Changing an antibody Fv against pyridoxamine 5'-phosphate oxidase

The target, pyridoxamine 5'-phosphate oxidase from Stappiaceae (possibly one domain of it): MGAKEVGLTLTQIEESVWETLHADVQRPGSSFRYLTLCSVDHRQTPKARIVVLRKVDPHKRTLEFHTDTRSPKWRELTGNPSAAVLGYCAETRLQFRFEGHVTLFEPSSDYALTVWSSLPLHTRGTYAGGPPGDELPEPHAPIEALQDQPEGQQGRDRFGIIVFSVTSLDWFKLSRESNVRAQFGYDDNGGLMSSSWVNP

The starting Fv: VH: EVKLVESGPELKKPGETVKISCKASGFSFTFSIINWVKQAPGKGLKWMGWILVDLDKPTYADDFKGRFAFSLETSASTAYLQINNLKNEDTATYFCARKLLGRVSSDYWGQGTTLTVSS VL: DIVMTQAPATLSVTPGDRVSLSCRASQSIGTLLYWYQQKSHESPRLLLKYASTLASGIPSRFSGSGSGSDFTLTINSVEPEDVGMYYCQNFYSSSTTFGGGTKLEIK

Co-folded model of the target and the binder:
């Protein structure tokens, strides 16, 4: 029995990314539940912020995020649907870099209404306040009652869904000896089209 | 082809030390997580913790912080479980089990090492 | 730690029976649950991942359902080789725990 280690396959790596996302989306506090979403504004300025991963479709290769449609990221993605998503886990030293495009589901869409109805009340409450980014005279200033909606439904007209369709995945692993990097390409339906080892 | 081979049965007295080995073949040892699981006679499975091979970083379950140590000999694709100051309740079968980093679908187990601790 | 409770402790069946094994978590764990089979004098074998997805090489008579805190392993038509212990394990928290197991035996 030789001591030679059998190497990872590109198939094993690609599957491991989607399995990791599937697990982490369900674990509060996990590294890949909190992702950096990168967008471009109308002036071609890059923008980035942390978003919470809400759903993963490993067959369509999509990531789902929820947001307030009054936020800058919603306006940016409406004007330019090209996006990147970055995640990093310090415990395993894994980095996932996604490139792709978004599909936006407005609050009145059937999908957004369905998802809204399944949200906990405390989560719904995060959409009841003023527009994200508006100045306040002090922290937690009182919210003006600007809409007439039933209790538990306040903020629904602000609830948007971002579905990010992955076109490429860059997998990067920091290792004690040498770093390892792989890249994967996907078609419009999420089908794996290409996979390769690349220089780290 | 994936294989985890554990060391043979151990018979020990209270207060002694044991070191159980788990030799891996047929997969990427470096990009693996090795779990350790205890099964006392007639009892269920109890997760002891795991070691992230490429970082040589162990994580222990609360009940196994102290007398238990996970270690590696990466050049030999071997993981170790050491138990110090053995007690009668350490009598059990000890399994190693592998997961590739980031995967859950390729969970392979060693055959188990039976440890008997008696005076 | 999350406590995993399995019921019944023992299940005596006739070959061909459809059987269900229960696993309950002390808190919601989403679908982050594994099922294992351990035959006498063998190491455990992974049956189901994420509560409902068959592991590679596992016969289709095994299926799983549930999310949140209540989970079920179903064997559609029990075969004699299915005799053994069945364990659930959560992987929601860093301190993963097993249930106490259900023994499946033939009458």
């Amino acid at each position: 029995m030789g001591a030679k280690e059998v190497g990872l396959t590109l198939t094993q790596i690609e599957e491991s990314v989607w399995e990791t996302l599937h697990a982490d989306v369900q674990r509060p506090g996990s590294s890949f539940r909190y992702l950096t979403l990168c967008s471009v504004d109308h002036r071609q300025t890059p923008k980035a912020r942390i978003v919470v991963l809400r759903k993963v479709d490993p067959h369509k290769r999509t990531l789902e995020f929820h947001t307030d449609t009054r936020s800058p990221k919603w306006r940016e993605l409406t004007g330019n649907p090209s996006a990147a998503v970055l995640g990093y886990c310090a415990e395993t030293r894994l980095q996932f870099r996604f490139e792709g495009h978004v599909t936006l589901f407005e609050p009145s869409s059937d999908y957004a209404l369905t998802v809204w109805s399944s949200l906990p009340l405390h989560t719904r409450g995060t959409y009841a306040g003023g527009p994200p980014g508006d100045e306040l005279p002090e922290p937690h200033a009182p919210i003006e009652a600007l809409q007439d909606q039933p209790e538990g439904q306040q903020g629904r007209d602000r609830f948007g869904i971002i579905v990010f369709s992955v076109t490429s995945l860059d997998w990067f692993k920091l290792s004690r000896e040498s770093n390892v990097r792989a890249q994967f390409g996907y078609d419009d339906n999420g089908g794996l089209m290409s996979s390769s080892w690349v220089n780290p | 082809e994936v294989k985890l081979v554990e060391s043979g049965p151990e018979l020990k007295k209270p207060g002694e030390t044991v070191k159980i080995s788990c030799k891996a073949s047929g997969f990427s040892f470096t990009f693996s997580i090795i779990n350790w699981v205890k099964q006392a006679p007639g009892k269920g499975l109890k997760w002891m913790g795991w070691i992230l091979v490429d970082l040589d970083k162990p994580t222990y379950a609360d009940d196994f912080k102290g007398r238990f140590a996970f270690s590696l000999e990466t050049s030999a694709s071997t993981a170790y479980l050491q138990i110090n100051n053995l007690k009668n309740e350490d009598t059990a079968t000890y399994f190693c089990a592998r997961k590739l980093l980031g995967r859950v679908s390729s969970d392979y187990w060693g055959q188990g090492t039976t440890l008997t601790v008696s005076s | 730690d999350i406590v995993m409770t399995q019921a019944p402790a023992t299940l005596s069946v006739t070959p061909g029976d459809r059987v269900s094994l229960s696993c309950r978590a002390s808190q919601s764990i989403g679908t982050l649950l594994y099922w294992y089979q351990q035959k006498s004098h063998e190491s455990p074998r992974l049956l189901l991942k994420y509560a409902s997805t068959l592991a590679s090489g596992i016969p289709s008579r095994f299926s799983g359902s549930g999310s949140g805190s209540d989970f079920t392993l179903t064997i559609n038509s029990v075969e004699p080789e299915d005799v053994g212990m069945y364990y659930c394990q959560n992987f929601y928290s860093s301190s993963t725990t097993f249930g106490g197991g259900t023994k499946l035996e033939i009458k």

Binder residues always carry VH or VL, and all others belong to the target. Numbering runs sequentially along each chain. Every structure here is computed, and every verdict on binding is a prediction drawn from the modeled interface, with nothing measured.

The site follows the target's N-terminal loop (Glu5 to Leu8) into a helix (Gln12 to Gln26) and on to Arg27 and Pro28. It also takes in strands and loops around Thr92 to Leu94 and Lys173 to Val180. At the start, CDR-H1 meets the N-terminal loop, CDR-H2 the strands, CDR-H3 both helix and strands, and VL the helix's far end. Each step is compared with the parent sequence, the best design up to that point.

Step 1. What do VH Leu101Met and VH Ser105Gly do in CDR-H3?

Result: The variant is more likely to bind, by the model, and becomes the parent sequence. VH Leu101 lies against Thr92, Leu94 and Lys173. The flexible methionine keeps Lys173, while VH Leu55 picks up Thr92. Glycine gives up a faint contact with Glu19. These contacts do not explain the gain.

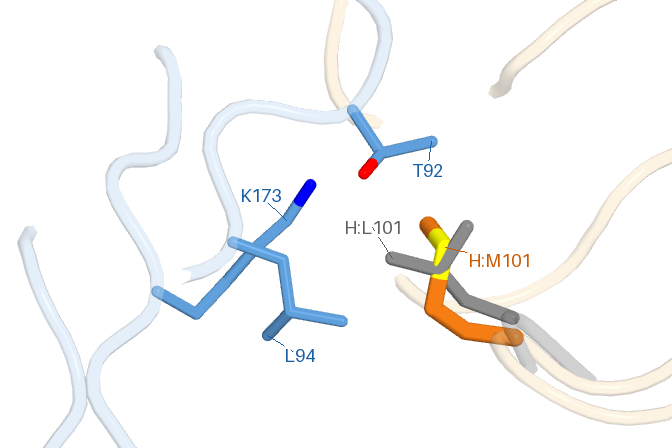
VH Leu101Met beside Thr92, Leu94 and Lys173, with the old side chain gray, the new one orange and target residues blue. The close-ups each come from a single predicted structure, whose polar contacts are dashed; the description keeps to bonds found in a majority of the models.

Step 2. How do VL Tyr50Asn and VL Phe91Leu fare?

Result: They score far below the parent sequence. VL Tyr50, in CDR-L2, hydrogen-bonds to Glu19 and rests against it and His22, whereas the shorter asparagine holds no lasting contact. VL Leu91 keeps the backbone hydrogen bond to Arg27. Losing the ring against the helix is a plausible cost.

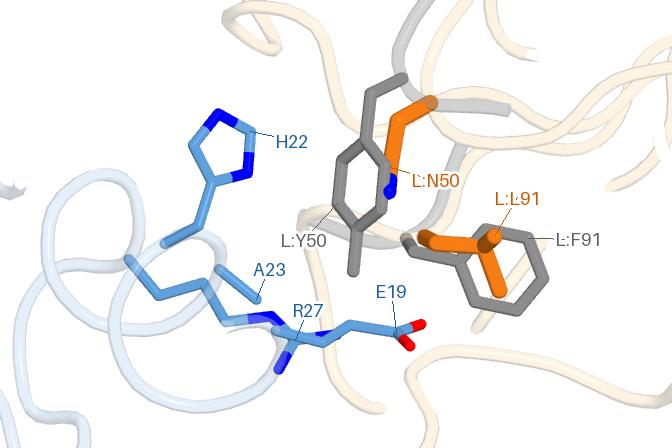
VL Tyr50Asn and VL Phe91Leu with Glu19, His22, Ala23 and Arg27.

Step 3. What follows from VH Phe27Trp, VH Asp56Asn, VL Leu32Glu and VL Phe91Val?

Result: They are predicted to impair binding severely, and the model cannot place the Fv reliably. In the parent sequence, VL Leu32 nestles against Ala23, Gln26 and Arg27, and VH Asp56 pairs with Arg176. Glutamate may suit that snug leucine site poorly, but no change is isolated.

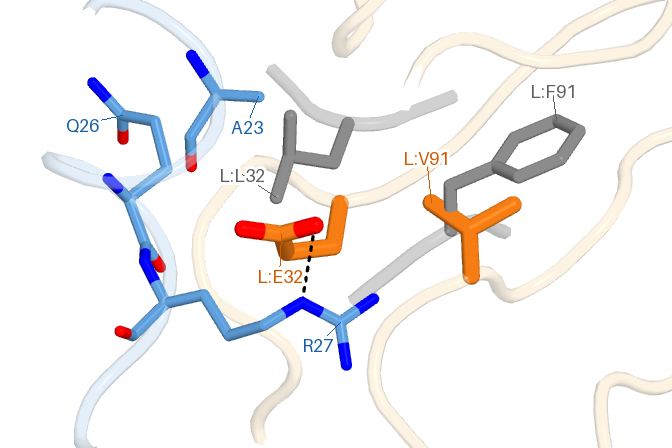
VL Leu32Glu and VL Phe91Val near Ala23, Gln26 and Arg27.

Step 4. What about VL Ile29Thr with VL Phe91Trp?

Result: This pair is much less likely to bind, by the model. Threonine loses a slight touch on Gln26, and tryptophan retains the backbone bond to Arg27. Farther off, VH Phe31 leaves Lys173 and VH Leu100 leaves Gln12, suggesting that the light-chain changes shift the whole Fv.

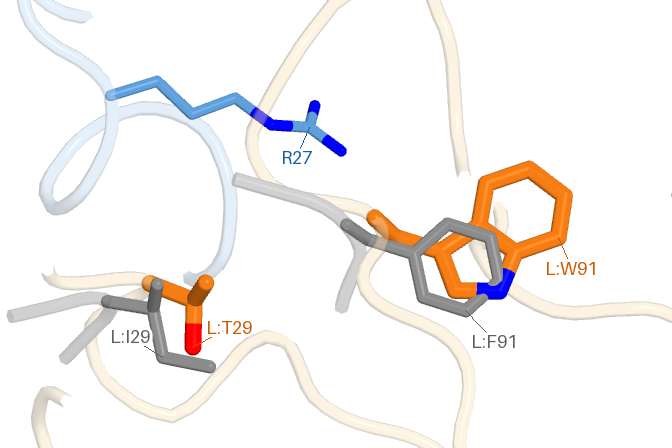
VL Phe91Trp and VL Ile29Thr, shown with Arg27.

Step 5. How does the model judge VH Asp54Trp and VL Gly30Ser?

Result: The variant falls far below the parent sequence, with no dependable binding arrangement. VH Asp54 in CDR-H2 forms a salt bridge with Lys173, which a bulky, neutral ring cannot make. VL Gly30 only grazes Gln26, though its replacement may matter too.

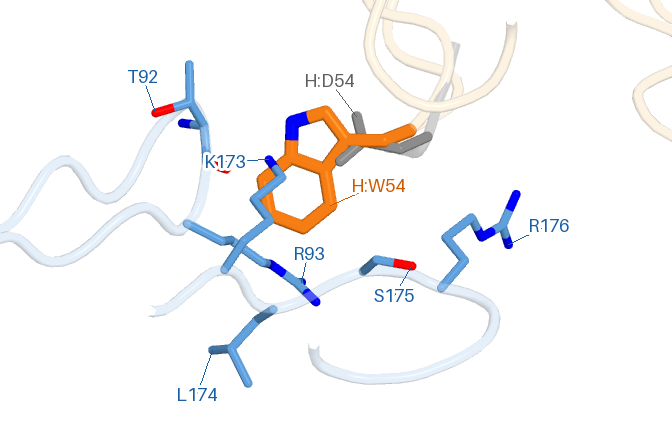
VH Asp54Trp laid onto the earlier design's pose, among Thr92, Arg93 and Lys173 to Arg176.

Step 6. What happens with VH Arg103Leu and VH Gly105Ala?

Result: Predicted binding is impaired. VH Arg103 forms salt bridges with Glu15 and Glu19 on the helix. Leucine sits against Ser16 and Glu19 but offers no charge, the likely source of the loss. VH position 105 stays clear of the target either way.

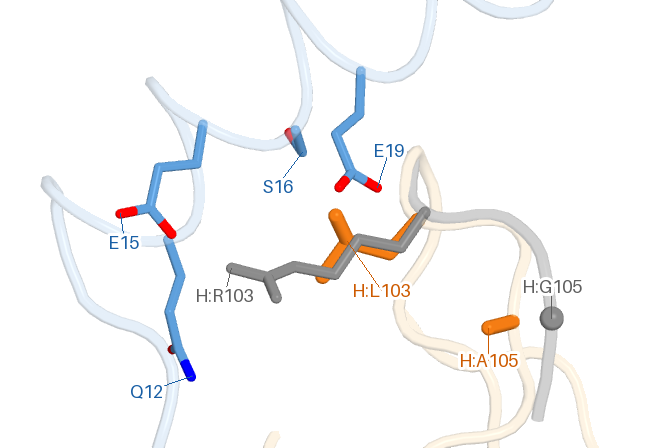
VH Arg103Leu and VH Gly105Ala beside Gln12, Glu15, Ser16 and Glu19.

Step 7. Where do VH Asp54Glu, VH Gly102Arg, VH Arg103Tyr and VL Thr31Gln lead?

Result: They score far below the parent sequence, and the complex is left uncertain. All the replaced residues make polar contacts: VH Asp54 with Lys173, the VH Gly102 backbone with Thr20, VH Arg103 with the helix glutamates, and VL Thr31 with Gln26. Disturbing any of them could contribute.

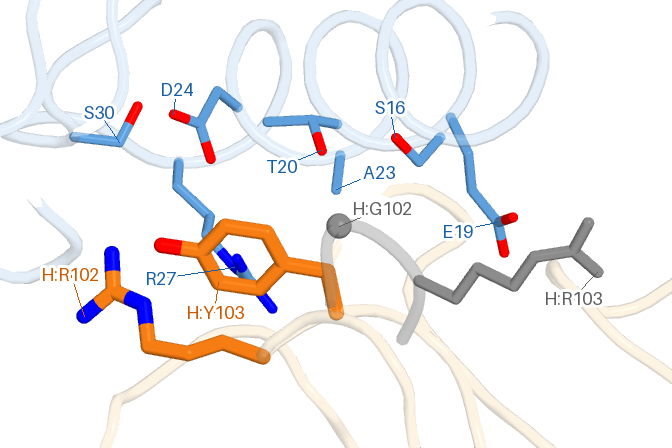
VH Arg103Tyr and VH Gly102Arg laid onto the earlier design's pose, near Ser16, Glu19, Thr20, Ala23 and Asp24.

Step 8. What is the effect of VH Leu52Ala, VH Gly102Arg, VL Ile29Leu and VL Leu32Ala?

Result: Binding is predicted to suffer heavily, and no trustworthy placement emerges. The VH Gly102 backbone lies close enough to bond with Thr20, so arginine may not fit. Alanine would also cover less of the patch under VL Leu32. The other two residues originally just brush Glu91 and Gln26.

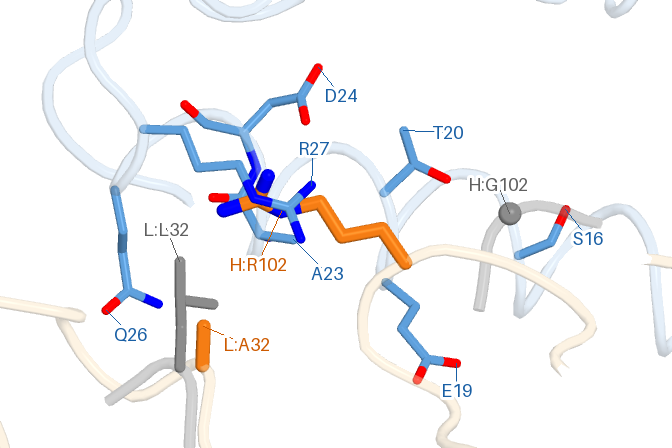
VH Gly102Arg and VL Leu32Ala laid onto the earlier design's pose, near Thr20, Ala23, Gln26 and Arg27.

Step 9. How do VH Thr30Arg, VH Leu55Trp, VH Gly102Thr and VL Thr31Tyr compare?

Result: They make binding far less likely, by the model, which finds no convincing fit. Each enlarges a contact residue: VH Thr30 at Glu5, VH Leu55 at Thr92 and Arg93, VH Gly102 at Thr20, and VL Thr31 at Gln26. Crowding is a reasonable guess.

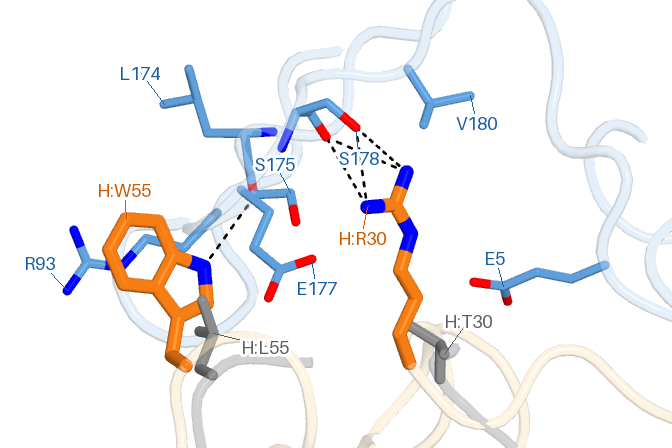
VH Leu55Trp and VH Thr30Arg with Glu5, Arg93, Leu174, Ser175 and Glu177.

Step 10. What comes of VH Leu100Phe, VH Gly105Ala, VL Ile29Val and VL Tyr50Trp?

Result: They are predicted to improve binding, and all pass into the parent sequence. VH Leu100 reaches only Gln12, while phenylalanine also covers Leu8, Ile13 and Ser16. VL Trp50 gives up the hydrogen bond to Glu19 but spreads over Glu19, His22 and Ala23. The alanine and valine add no contact. Broader rings against the helix probably help, though credit belongs to the set.

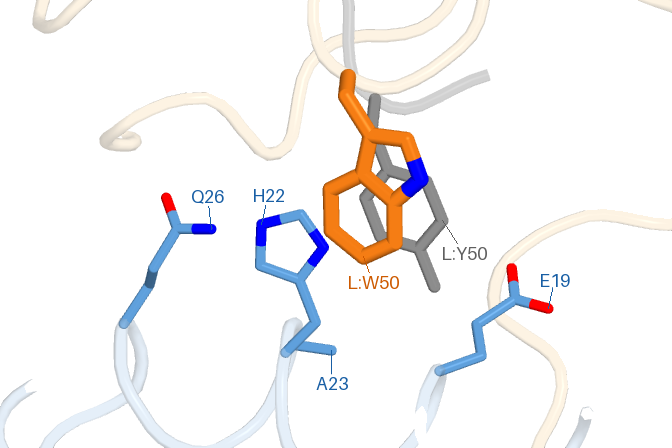
VL Tyr50Trp against Glu19, His22, Ala23 and Gln26.

Step 11. What do VL Gly30Ala and VL Leu32Gly do in CDR-L1?

Result: The variant scores far below the new parent sequence, and its position on the target is unresolved. Glycine removes the side chain that fits against Ala23, Gln26 and Arg27. That seems the larger loss, although alanine could also strain the loop.

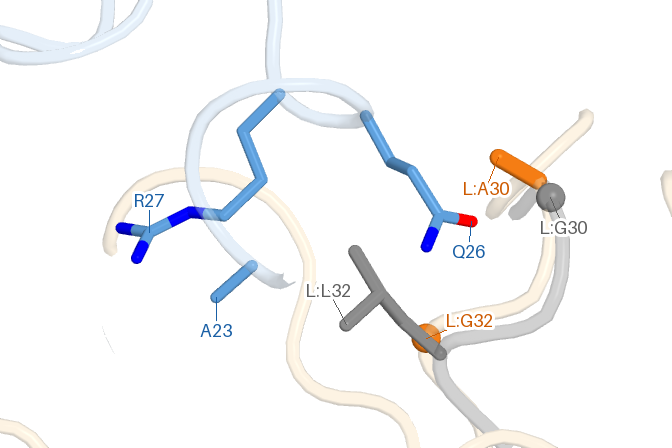
VL Leu32Gly and VL Gly30Ala near Ala23, Gln26 and Arg27.

Step 12. What about VH Thr30Asn, VH Asp54Trp, VH Leu55Trp and VL Leu32Asp?

Result: Predicted binding drops sharply, without a credible complex. VH Asp54 in the parent sequence engages Lys173, Ser175 and the Arg176 backbone, and VH Leu55 leans on Arg93. Adjacent tryptophans may overfill this spot, while the other changes disturb contacts at Glu5 and around Ala23.

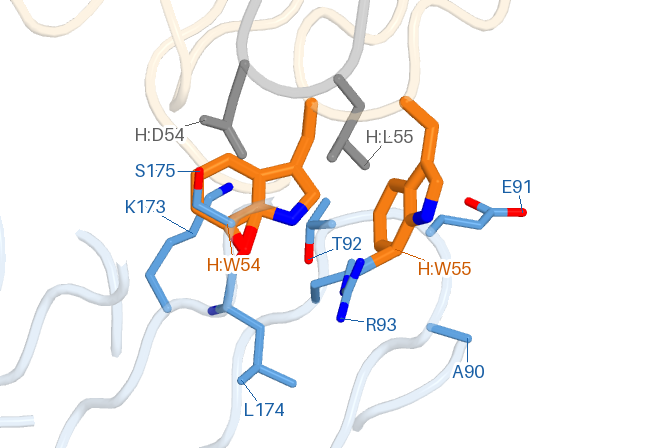
VH Asp54Trp and VH Leu55Trp beside Ala90 to Arg93 and Lys173 to Ser175.

Step 13. How do VH Asp56Gly and VH Ser106Pro fare?

Result: They score above the parent sequence and are both kept. VH Asp56 by now only skims Arg176, and neither new residue holds a contact. Glycine might ease a turn in CDR-H2 and proline might stiffen CDR-H3, but the contacts offer no explanation.

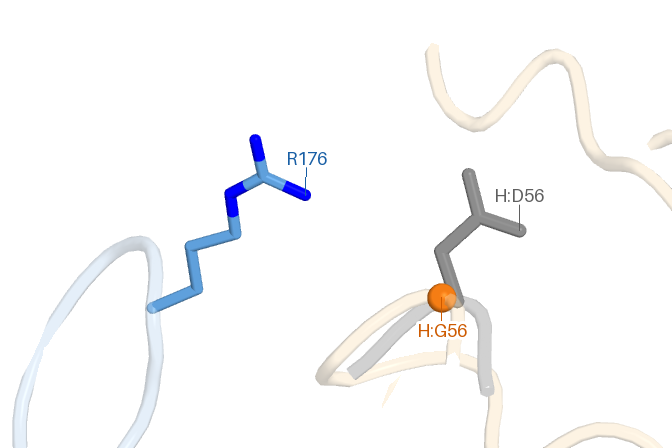
VH Asp56Gly next to Arg176.

Step 14. What follows from VH Asp54Ser and VL Gly30Arg?

Result: The variant is less likely to bind, by the model. Serine trades the Lys173 salt bridge and Ser175 hydrogen bond for a backbone bond with Arg176, and VH Phe31 slips off Glu5 and Leu8. VL Arg30 gains a bond to the Gln26 backbone, apparently too little to compensate.

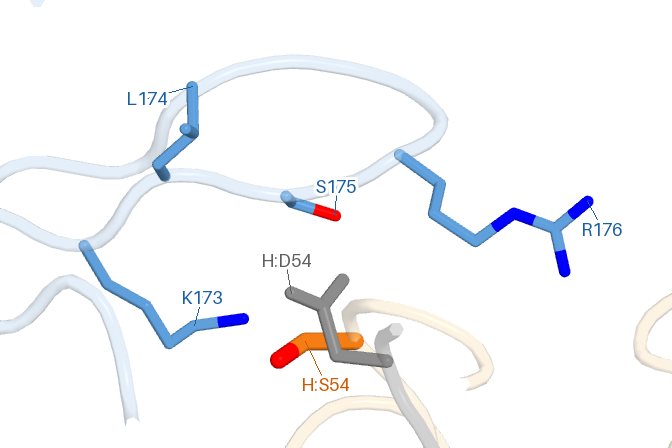
VH Asp54Ser with Lys173, Leu174, Ser175 and Arg176.

Step 15. What is the effect of VH Leu55Phe with VL Phe91Asn?

Result: The pair is predicted to impair binding greatly. Each keeps its contact, with Arg93 and Arg27 respectively. However, VH Val104 loses its hold on Glu19, which gains a salt bridge to VL Lys49. Perhaps the ring of VL Phe91 helps position CDR-H3, since every variant replacing it scores poorly.

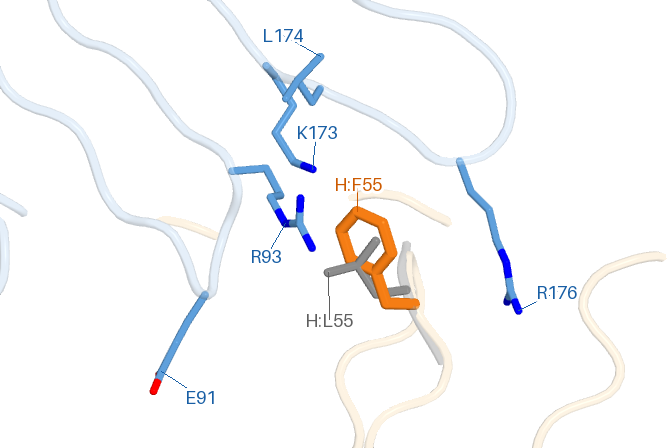
VH Leu55Phe among Glu91, Arg93, Lys173, Leu174 and Arg176.

Step 16. How does the model judge VH Phe31Met and VL Trp50Tyr?

Result: They score below the parent sequence. VH Phe31 spans Glu5, Leu8, Trp171, Lys173 and Val180, and the slimmer methionine misses Glu5 and Val180. VL Tyr50 keeps Glu19 and His22 but not Ala23. Reduced coverage at either site could account for the decline.

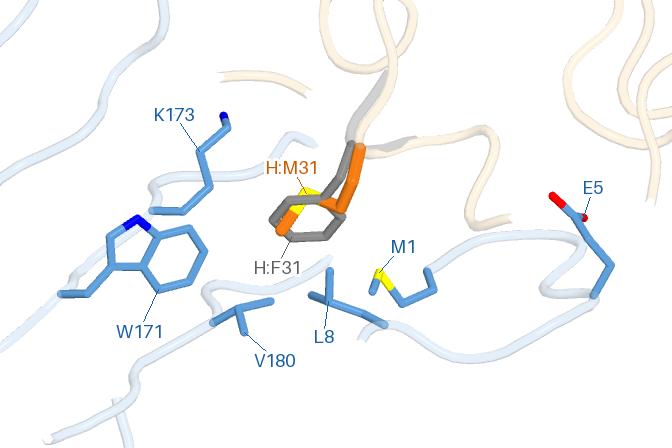
VH Phe31Met with Glu5, Leu8, Trp171, Lys173 and Val180.

Step 17. What happens with VH Thr30Lys, VH Arg98Tyr, VH Arg103Lys and VL Leu32Ala?

Result: Binding becomes much less likely, by the model. VH Lys30 abandons Glu5 for Ser175 and Glu177, and VH Tyr98 gains a hydrogen bond to Gln12. VH Lys103 pairs with Glu19 but misses Glu15, and VL Ala32 merely grazes Gln26. The new bonds seem not to repay the lost ones and the missing leucine.

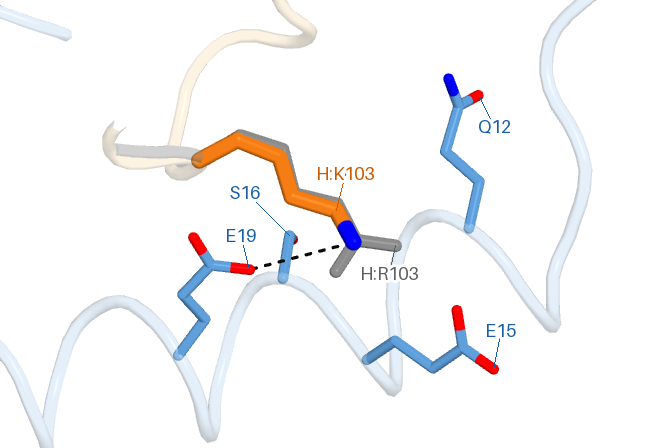
VH Arg103Lys beside Gln12, Glu15, Ser16 and Glu19.

The best design overall comes from step 13, and it scores far above the start with a confidently predicted interface. It carries VH Asp56Gly, VH Leu100Phe, VH Leu101Met, VH Ser105Ala, VH Ser106Pro, VL Ile29Val and VL Tyr50Trp.

Its sequence: VH: EVKLVESGPELKKPGETVKISCKASGFSFTFSIINWVKQAPGKGLKWMGWILVDLGKPTYADDFKGRFAFSLETSASTAYLQINNLKNEDTATYFCARKFMGRVAPDYWGQGTTLTVSS VL: DIVMTQAPATLSVTPGDRVSLSCRASQSVGTLLYWYQQKSHESPRLLLKWASTLASGIPSRFSGSGSGSDFTLTINSVEPEDVGMYYCQNFYSSSTTFGGGTKLEIK

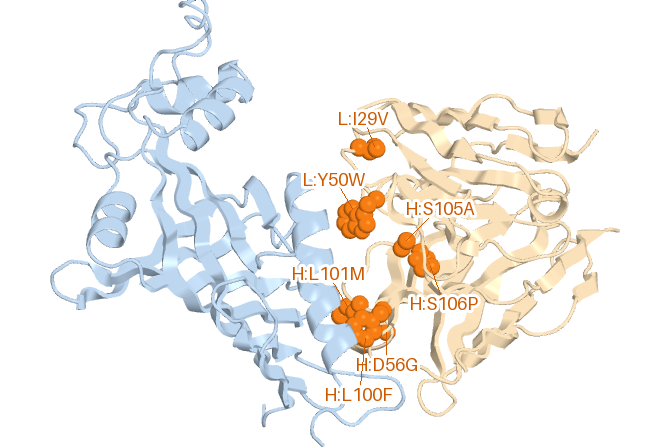
The whole final complex, with the target pale blue, the binder pale orange and side chains that differ from the start as orange spheres.

What does this target want from a binder? Every step combines changes, so each preference is an inference. The predictions favor aromatic rings on its broad surfaces: VH Phe31 between Leu8, Trp171 and Val180, VH Phe100 over Leu8, Gln12 and Ser16, and VL Trp50 along Glu19, His22 and Ala23. They favor medium nonpolar side chains at VL Leu32 (Ala23, Gln26, Arg27), VH Leu55 (Arg93) and VH Met101, which meets Thr92, Leu94 and Lys173 in the final model.

They also favor matched charges, with VH Asp54 facing Lys173 and VH Arg103 reaching both Glu15 and Glu19. Small polar residues supply hydrogen bonds, VH Ser28 and VH Thr30 to Glu5 and VL Thr31 to Gln26, while the backbones of VH Gly102, VH Val104 and VL Phe91 bond to Thr20, Glu19 and Arg27.

The predictions argue against giving VH Gly102 a side chain, shrinking or charging VL Leu32, placing rings at VH positions 54 and 55, removing either charged anchor, or replacing VL Phe91.